# Editing a nanobody against a Rhodospirillales ferredoxin

A methionine projects from a helix of this Rhodospirillales ferredoxin, and the starting nanobody surrounds it with aromatic rings and a leucine. Nearby, the nanobody's CDR3 loop crosses a mostly nonpolar surface to reach a cluster of acidic side chains.

Target: MPLSDCIDACELAHRACTESVIHGMQQGGSAAEWELVQLLLDCADINETAADFMLRSSRLHHLTCQVAAEVSDKCASACEKLAKEDVRLKECAEACRRAATACRKTIKN

Starting nanobody: DVQLVESGGGLVQAGGSLRLSCAASGFISDDDFSYWGRQAPGKGREWVSGIAQQNDNTAYASSVKGRFTISRDNAKNTLYLQMNNLKPEDTALYYCARLVLYQNGGYIRIITHWGQGTQVTVSS

Predicted starting complex, target first:
Amino acid sequence: MPLSDCIDACELAHRACTESVIHGMQQGGSAAEWELVQLLLDCADINETAADFMLRSSRLHHLTCQVAAEVSDKCASACEKLAKEDVRLKECAEACRRAATACRKTIKN
Amino acid sequence: DVQLVESGGGLVQAGGSLRLSCAASGFISDDDFSYWGRQAPGKGREWVSGIAQQNDNTAYASSVKGRFTISRDNAKNTLYLQMNNLKPEDTALYYCARLVLYQNGGYIRIITHWGQGTQVTVSS
């Protein structure tokens, strides 16, 4: 898998997590639950960092991808559990799963 | 750059009322969001209520809806939480928070600022 695909997946996950935090602050409900908001913030941050390491060809990008994969899976699980009929949380979960998969493939290579 | 100071906490009997204030320093933009959270002893943090700077749209946790009212005074740069019909379960450290959005390259960053909190204790 090209690094550019993994970078794109991480950037999409960052945006989805950030938009989900904003969504929760505006609407309340499941998206405003503290534990989810904390995971969304962590997930947004680590995916941005992982993308930046890959963009710079950092020798350490495998480490940030490992963290991003684990955090993205936890975030996706939390979004799936709380989404119910919330389309934004469902889309966020999908973006996070895609980023986790891409990061794991990058670690193997 | 941003400092948040809560006040108005104290000891109150069940059924009573308190009004919390959160004075903010620094610049506040239309892209910011403010909220109240609380943390009871031995428990995790709970989101209580939020208000969007741009349109005054409000939201409440189900545990406080109908009893608590969030509001703000832009001239005083102050956020309020009116708490009515208080219950022992409302005993917690109440803190205000502000989410500041800014763009950094292709990313939107969220910075959260928190106050130190004000204690609310509801006796039965």

All structures here are predicted, and every verdict on binding is computed from them rather than measured. Each step edits the running best, initially the starting design. Numbering is sequential along each chain, with no antibody scheme.

## Step 1: Q54R+Y107R

The binder's Gln54, in CDR2, has no lasting contact, while Tyr107, in CDR3, hydrogen-bonds to target Glu11 and lies against His14 and Glu48. With arginine at both positions, the design scores level with the start, which is kept.

Arg107 forms salt bridges with target Glu11, Glu48 and Asp52, and Arg54 finds no partner. The cost of stripping water from these charges may offset their attraction.

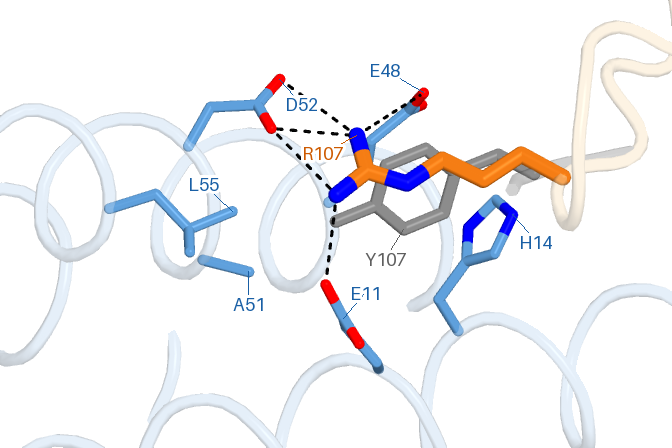
Y107R near target Glu11, Glu48 and Asp52, with the old side chain gray, the new one orange and target residues blue. In every panel, a dashed line is a polar contact in that particular model; the discussion ignores those that don't recur across predictions.

## Step 2: F33H+L99M

Phe33 in CDR1 touches target Ile22, Met25 and Gln26, and Leu99 in CDR3 also meets Met25. Predicted binding is essentially unchanged, and neither edit stays.

His33 gives up Ile22 and Met25 for a hydrogen bond to Gln26, plausibly an even trade. Met99 keeps the leucine's contact.

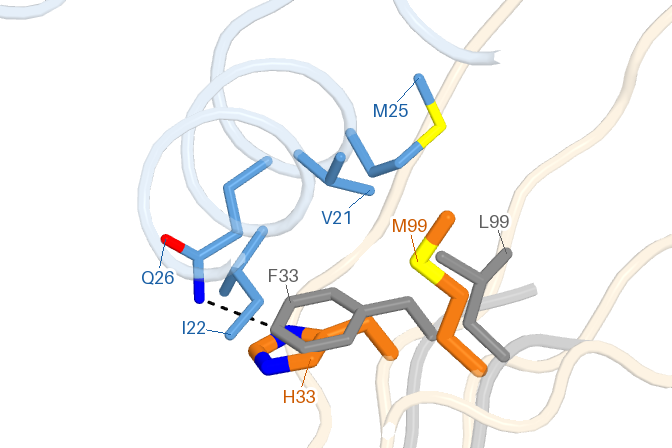
F33H+L99M beside target Ile22, Met25 and Gln26.

## Step 3: A59N+I110V

Ala59 in CDR2 rests on target Gln27, and Ile110 in CDR3 sits among target Thr18, Val21 and Leu41. The pair scores about the same as the running best and is set aside.

Asn59 hydrogen-bonds to the backbone of target Gln26, perhaps compensating for the shorter Val110, which reaches only Leu41.

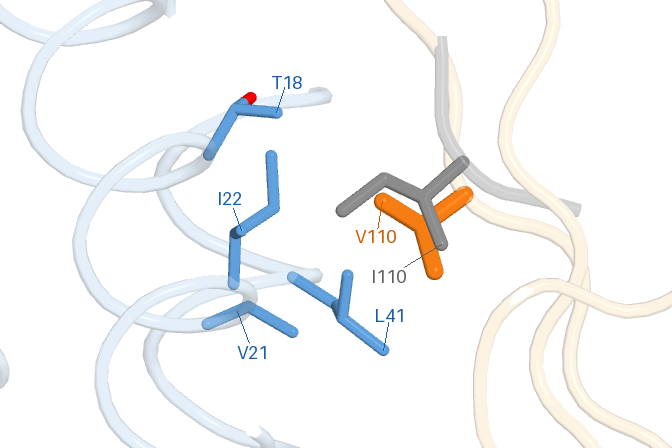
I110V among target Thr18, Val21 and Leu41.

## Step 4: I108H+I110T

Both edits replace a CDR3 isoleucine. Ile108 touches target Thr18 and makes a backbone hydrogen bond to His14, while Ile110 covers the Val21 and Leu41 patch. This variant scores far below the running best and is dropped.

The nanobody cannot be placed reliably, so its new contacts are unknown. Polar side chains probably suit this surface poorly, though either edit could be responsible.

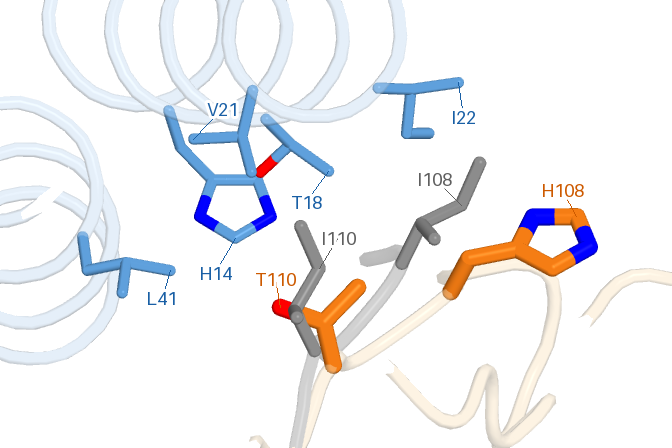
I108H+I110T laid onto the earlier design's pose, near target His14, Thr18, Val21 and Leu41.

## Step 5: A52I+R109K

The binder's Ala52, in CDR2, has no consistent partner, and Arg109 in CDR3 pairs with target Glu48. The result is a tie, so the start remains.

Ile52 reaches target Gln26, while binder Tyr107 loses its hydrogen bond to Glu11. Lys109 preserves the salt bridge, suggesting that either positive side chain serves.

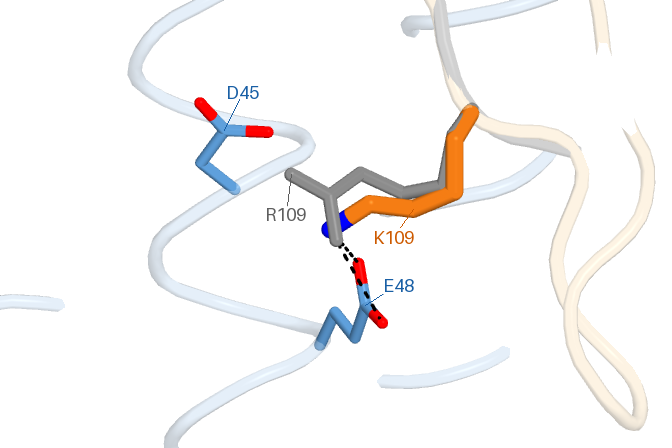
R109K beside target Asp45 and Glu48.

## Step 6: N55D+Y107R

Asn55 in CDR2 makes no stable contact, and Tyr107 lies against target Glu11, His14 and Glu48. The variant is expected to bind about as well as the running best and is not kept.

Asp55 stays unengaged, and Arg107 again bridges the target's acidic cluster. Extra salt bridges alone do not guarantee a better prediction.

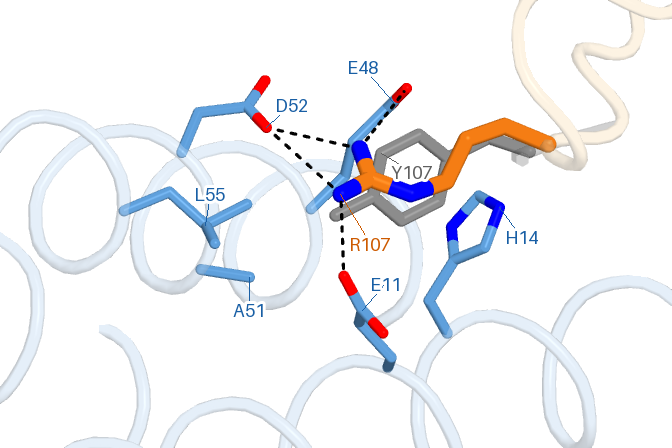
Y107R facing target Glu11, His14, Glu48 and Asp52.

## Step 7: F33W+L101G

The binder's Phe33 spans target Ile22, Met25 and Gln26, and Leu101 in CDR3 also touches Ile22. A weaker binder is expected, and the edits are discarded.

Trp33 retains Met25 and Gln26, but neither it nor Gly101 contacts Ile22. Uncovering that nonpolar side chain is a likely cost, and glycine may also loosen the loop.

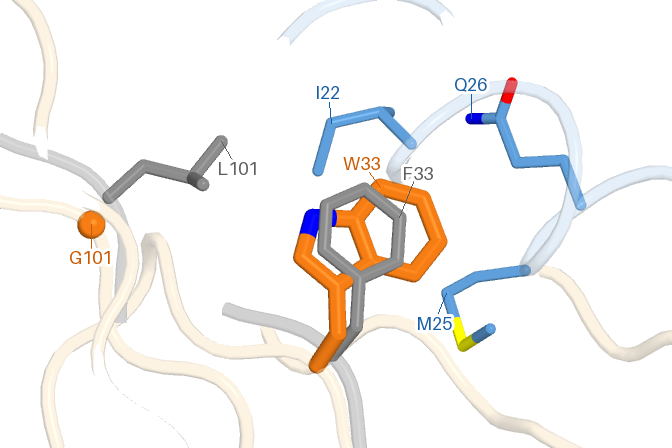
F33W+L101G around target Ile22, Met25 and Gln26.

## Step 8: G106R+T112L

In CDR3, Gly106 has no regular contact and Thr112 only grazes target Leu41. This design scores above the start and becomes the running best, carrying both edits forward.

Arg106 forms a salt bridge with target Glu11, and Leu112 leans on target Trp34. Binder Tyr107 gains a hydrogen bond to target Asp52, while Phe33 loses touch with Met25. Charge pairing and nonpolar burial may both help, but their shares cannot be separated.

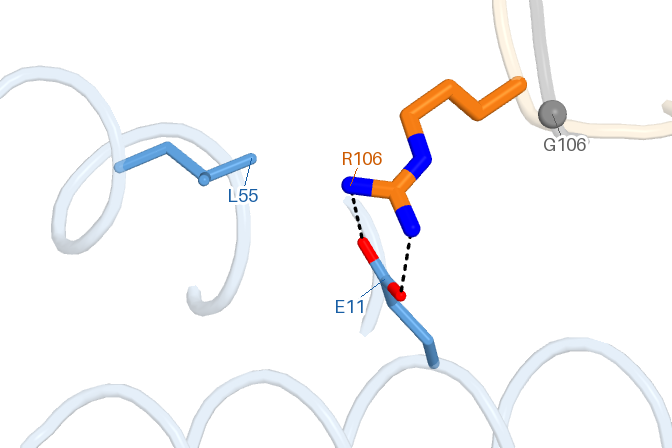
G106R near target Glu11 and Leu55.

## Step 9: F33Q+L101W

The binder's Phe33 now touches target Ile22 and Gln26, with Leu101 also on Ile22. Replacing both leaves the score about where it was, so neither edit is adopted.

Gln33 hydrogen-bonds to the target backbone at Ile22 and Gln26. Trp101 keeps Ile22 covered, which may explain the contrast with step 7.

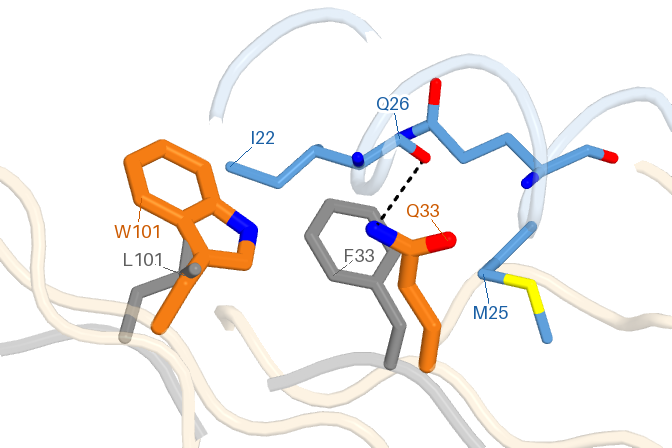
F33Q+L101W beside target Ile22, Met25 and Gln26.

## Step 10: Q53G+R109K

Gln53 in CDR2 lacks a steady partner, and Arg109 pairs with target Glu48. The variant matches the running best without replacing it.

Gly53 stays out of contact, while Lys109 bridges target Asp45 as well as Glu48. Lysine again seems an equivalent of arginine here.

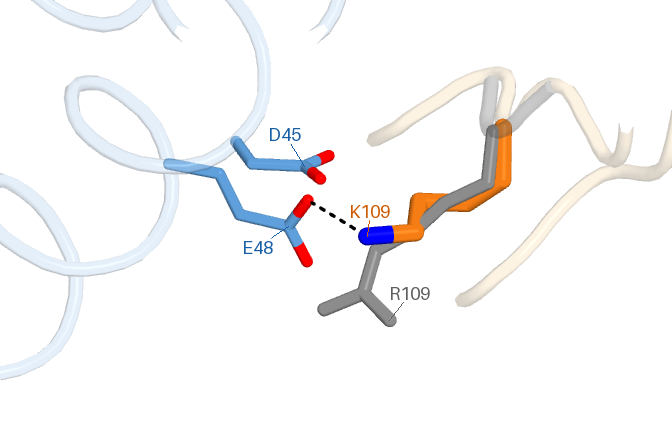
R109K with target Asp45 and Glu48.

## Step 11: Y35F+L101I

Tyr35 in CDR1 rests against target Met25, and Leu101 against Ile22. Expected binding hardly moves, and the running best stands.

Phe35 and Ile101 keep the same partners, so the tyrosine hydroxyl and the leucine's exact branching appear dispensable.

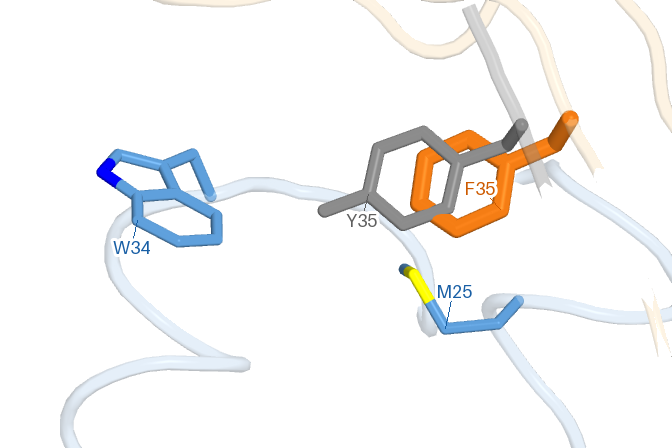
Y35F near target Met25 and Trp34.

## Step 12: L99Y+Y107A

The binder's Leu99 touches target Met25. Tyr107 lies across target Glu11, His14 and Glu48 and hydrogen-bonds to Asp52. The variant is expected to be a much weaker binder and is rejected.

Tyr99 still meets Met25, but Ala107 only brushes His14 and Glu48. Binder Ile108 also loses its backbone bond to His14, and Ile110 its contact with Thr18. A large residue at 107 may seat this stretch of loop, although crowding by Tyr99 could contribute.

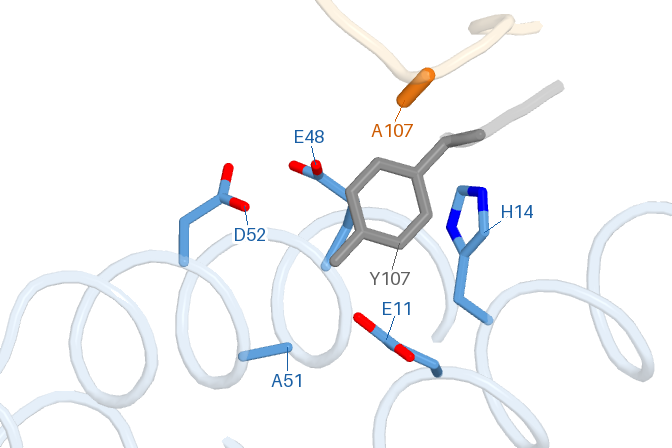
Y107A facing target Glu11, His14, Glu48 and Asp52.

## Step 13: R106N+Y107R

The binder's Arg106 pairs with target Glu11, next to Tyr107 on the acidic cluster. The edited design scores on a par with the running best, which is retained.

Asn106 merely skims target His14 and Arg15, while Arg107 bridges Glu11, Glu48 and Asp52. A gain at one position may cancel a loss at the other.

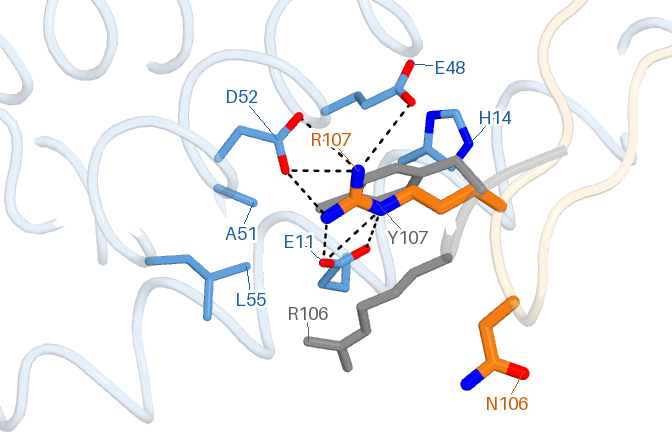
R106N+Y107R near target Glu11, His14, Glu48 and Asp52.

## Step 14: Y107V+R109G

The binder's Tyr107 covers the acidic cluster, and Arg109 forms a salt bridge with target Glu48. The score falls far below the running best, and both edits are dropped.

Val107 scarcely reaches target His14 and Glu48, and Gly109 holds nothing. Shortening both side chains probably removes much of the loop's grip.

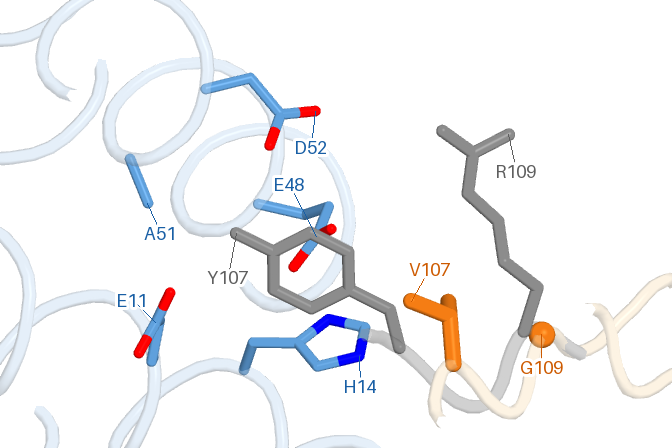
Y107V+R109G opposite target His14, Glu48 and Asp52.

## Step 15: Y35N+I110K

The binder's Tyr35 contacts target Met25, and Ile110 nestles among Thr18, Val21 and Leu41. Far weaker binding is predicted, so the running best stays.

Lys110 gains a salt bridge with target Asp45 but leaves Val21. Asn35 still touches Met25, though binder Trp47 no longer does. A charge on the nonpolar patch, thinner aromatic cover for the methionine, or both could explain the loss.

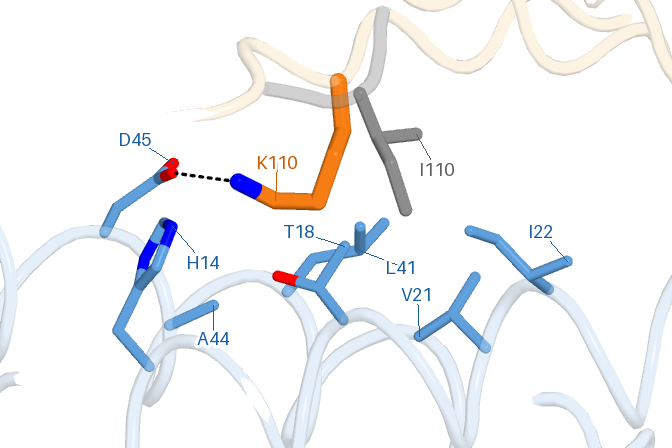
I110K among target Thr18, Val21, Leu41 and Asp45.

## Step 16: F33L+Y107R

The binder's Phe33 lies on target Ile22 and Gln26, and Tyr107 on Glu11, His14 and Glu48, with a hydrogen bond to Asp52. This pair is expected to give a stronger binder, and both edits enter the running best.

Leu33 keeps the phenylalanine's partners, and Arg107 bridges Glu11, Glu48 and Asp52. Neighboring Arg106 adds a salt bridge to target Asp8 and a backbone hydrogen bond to target Arg15, which binder Ile108 now touches too. The earlier Y107R variants all lack Arg106, so the arginines may cooperate, but a contribution from F33L cannot be excluded.

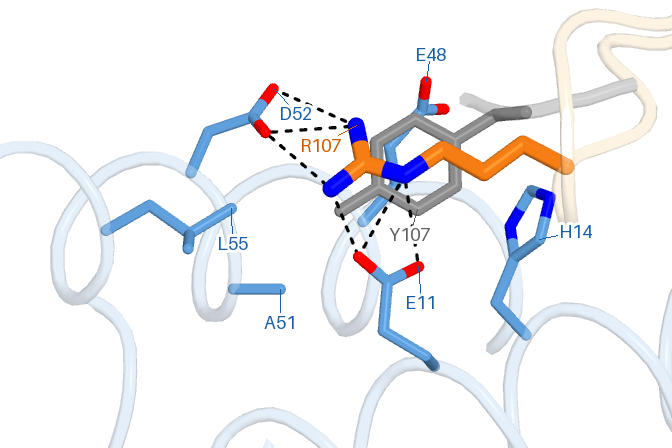
Y107R against target Glu11, His14, Glu48 and Asp52.

## Step 17: D32M+L33I

In CDR1, Asp32 has no persistent contact, and Leu33 touches target Ile22 and Gln26. The score shows no real change, and the edits are left behind.

Met32 finds no partner. Ile33 adds a contact with target Met25, apparently too small a difference to matter.

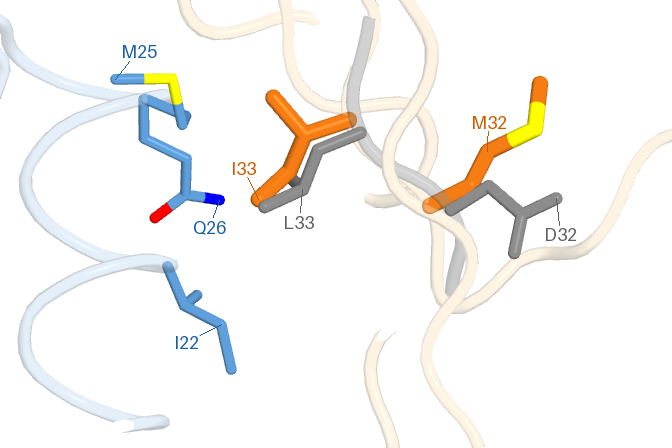
D32M+L33I near target Ile22, Met25 and Gln26.

## The resulting design: F33L+G106R+Y107R+T112L

The overall best comes from step 16. It scores far above the start, and its interface is predicted with confidence.

Final nanobody: DVQLVESGGGLVQAGGSLRLSCAASGFISDDDLSYWGRQAPGKGREWVSGIAQQNDNTAYASSVKGRFTISRDNAKNTLYLQMNNLKPEDTALYYCARLVLYQNGRRIRIILHWGQGTQVTVSS

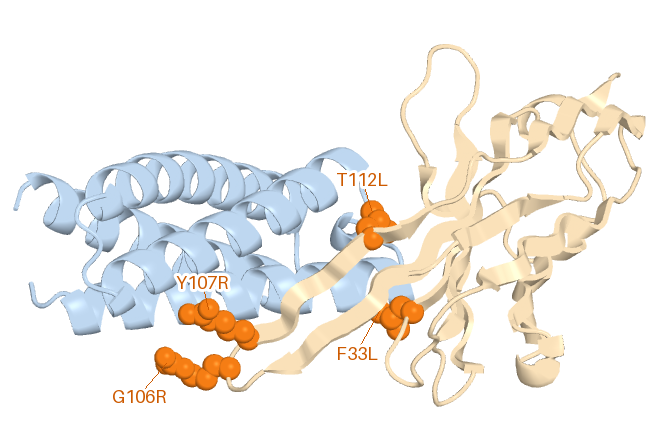
The final complex, with the target pale blue, the binder pale orange and the side chains changed by F33L+G106R+Y107R+T112L as orange spheres.

## What this target wants

The predictions favor long, positive CDR3 side chains facing target Asp8, Glu11, Glu48 and Asp52. The best design has arginine at binder positions 106, 107 and 109, though tyrosine is workable at 107 and lysine at 109. Beside them, nonpolar residues are favored: Ile108 along the helix at target Thr18, isoleucine or valine at 110 by target Leu41, and Leu112 joining framework Arg45 on target Trp34.

Around target Met25, the favored arrangement is an aromatic ring at binder position 35, framework Trp47, and leucine or methionine at 99. Position 33 accepts varied side chains in designs where a sizable nonpolar residue at 101 covers target Ile22.

The predictions argue against small residues at 107, glycine at 101 or 109, and polar or charged replacements at 35, 108 and 110. Each warning comes from paired edits, so the cost of any single one remains an inference.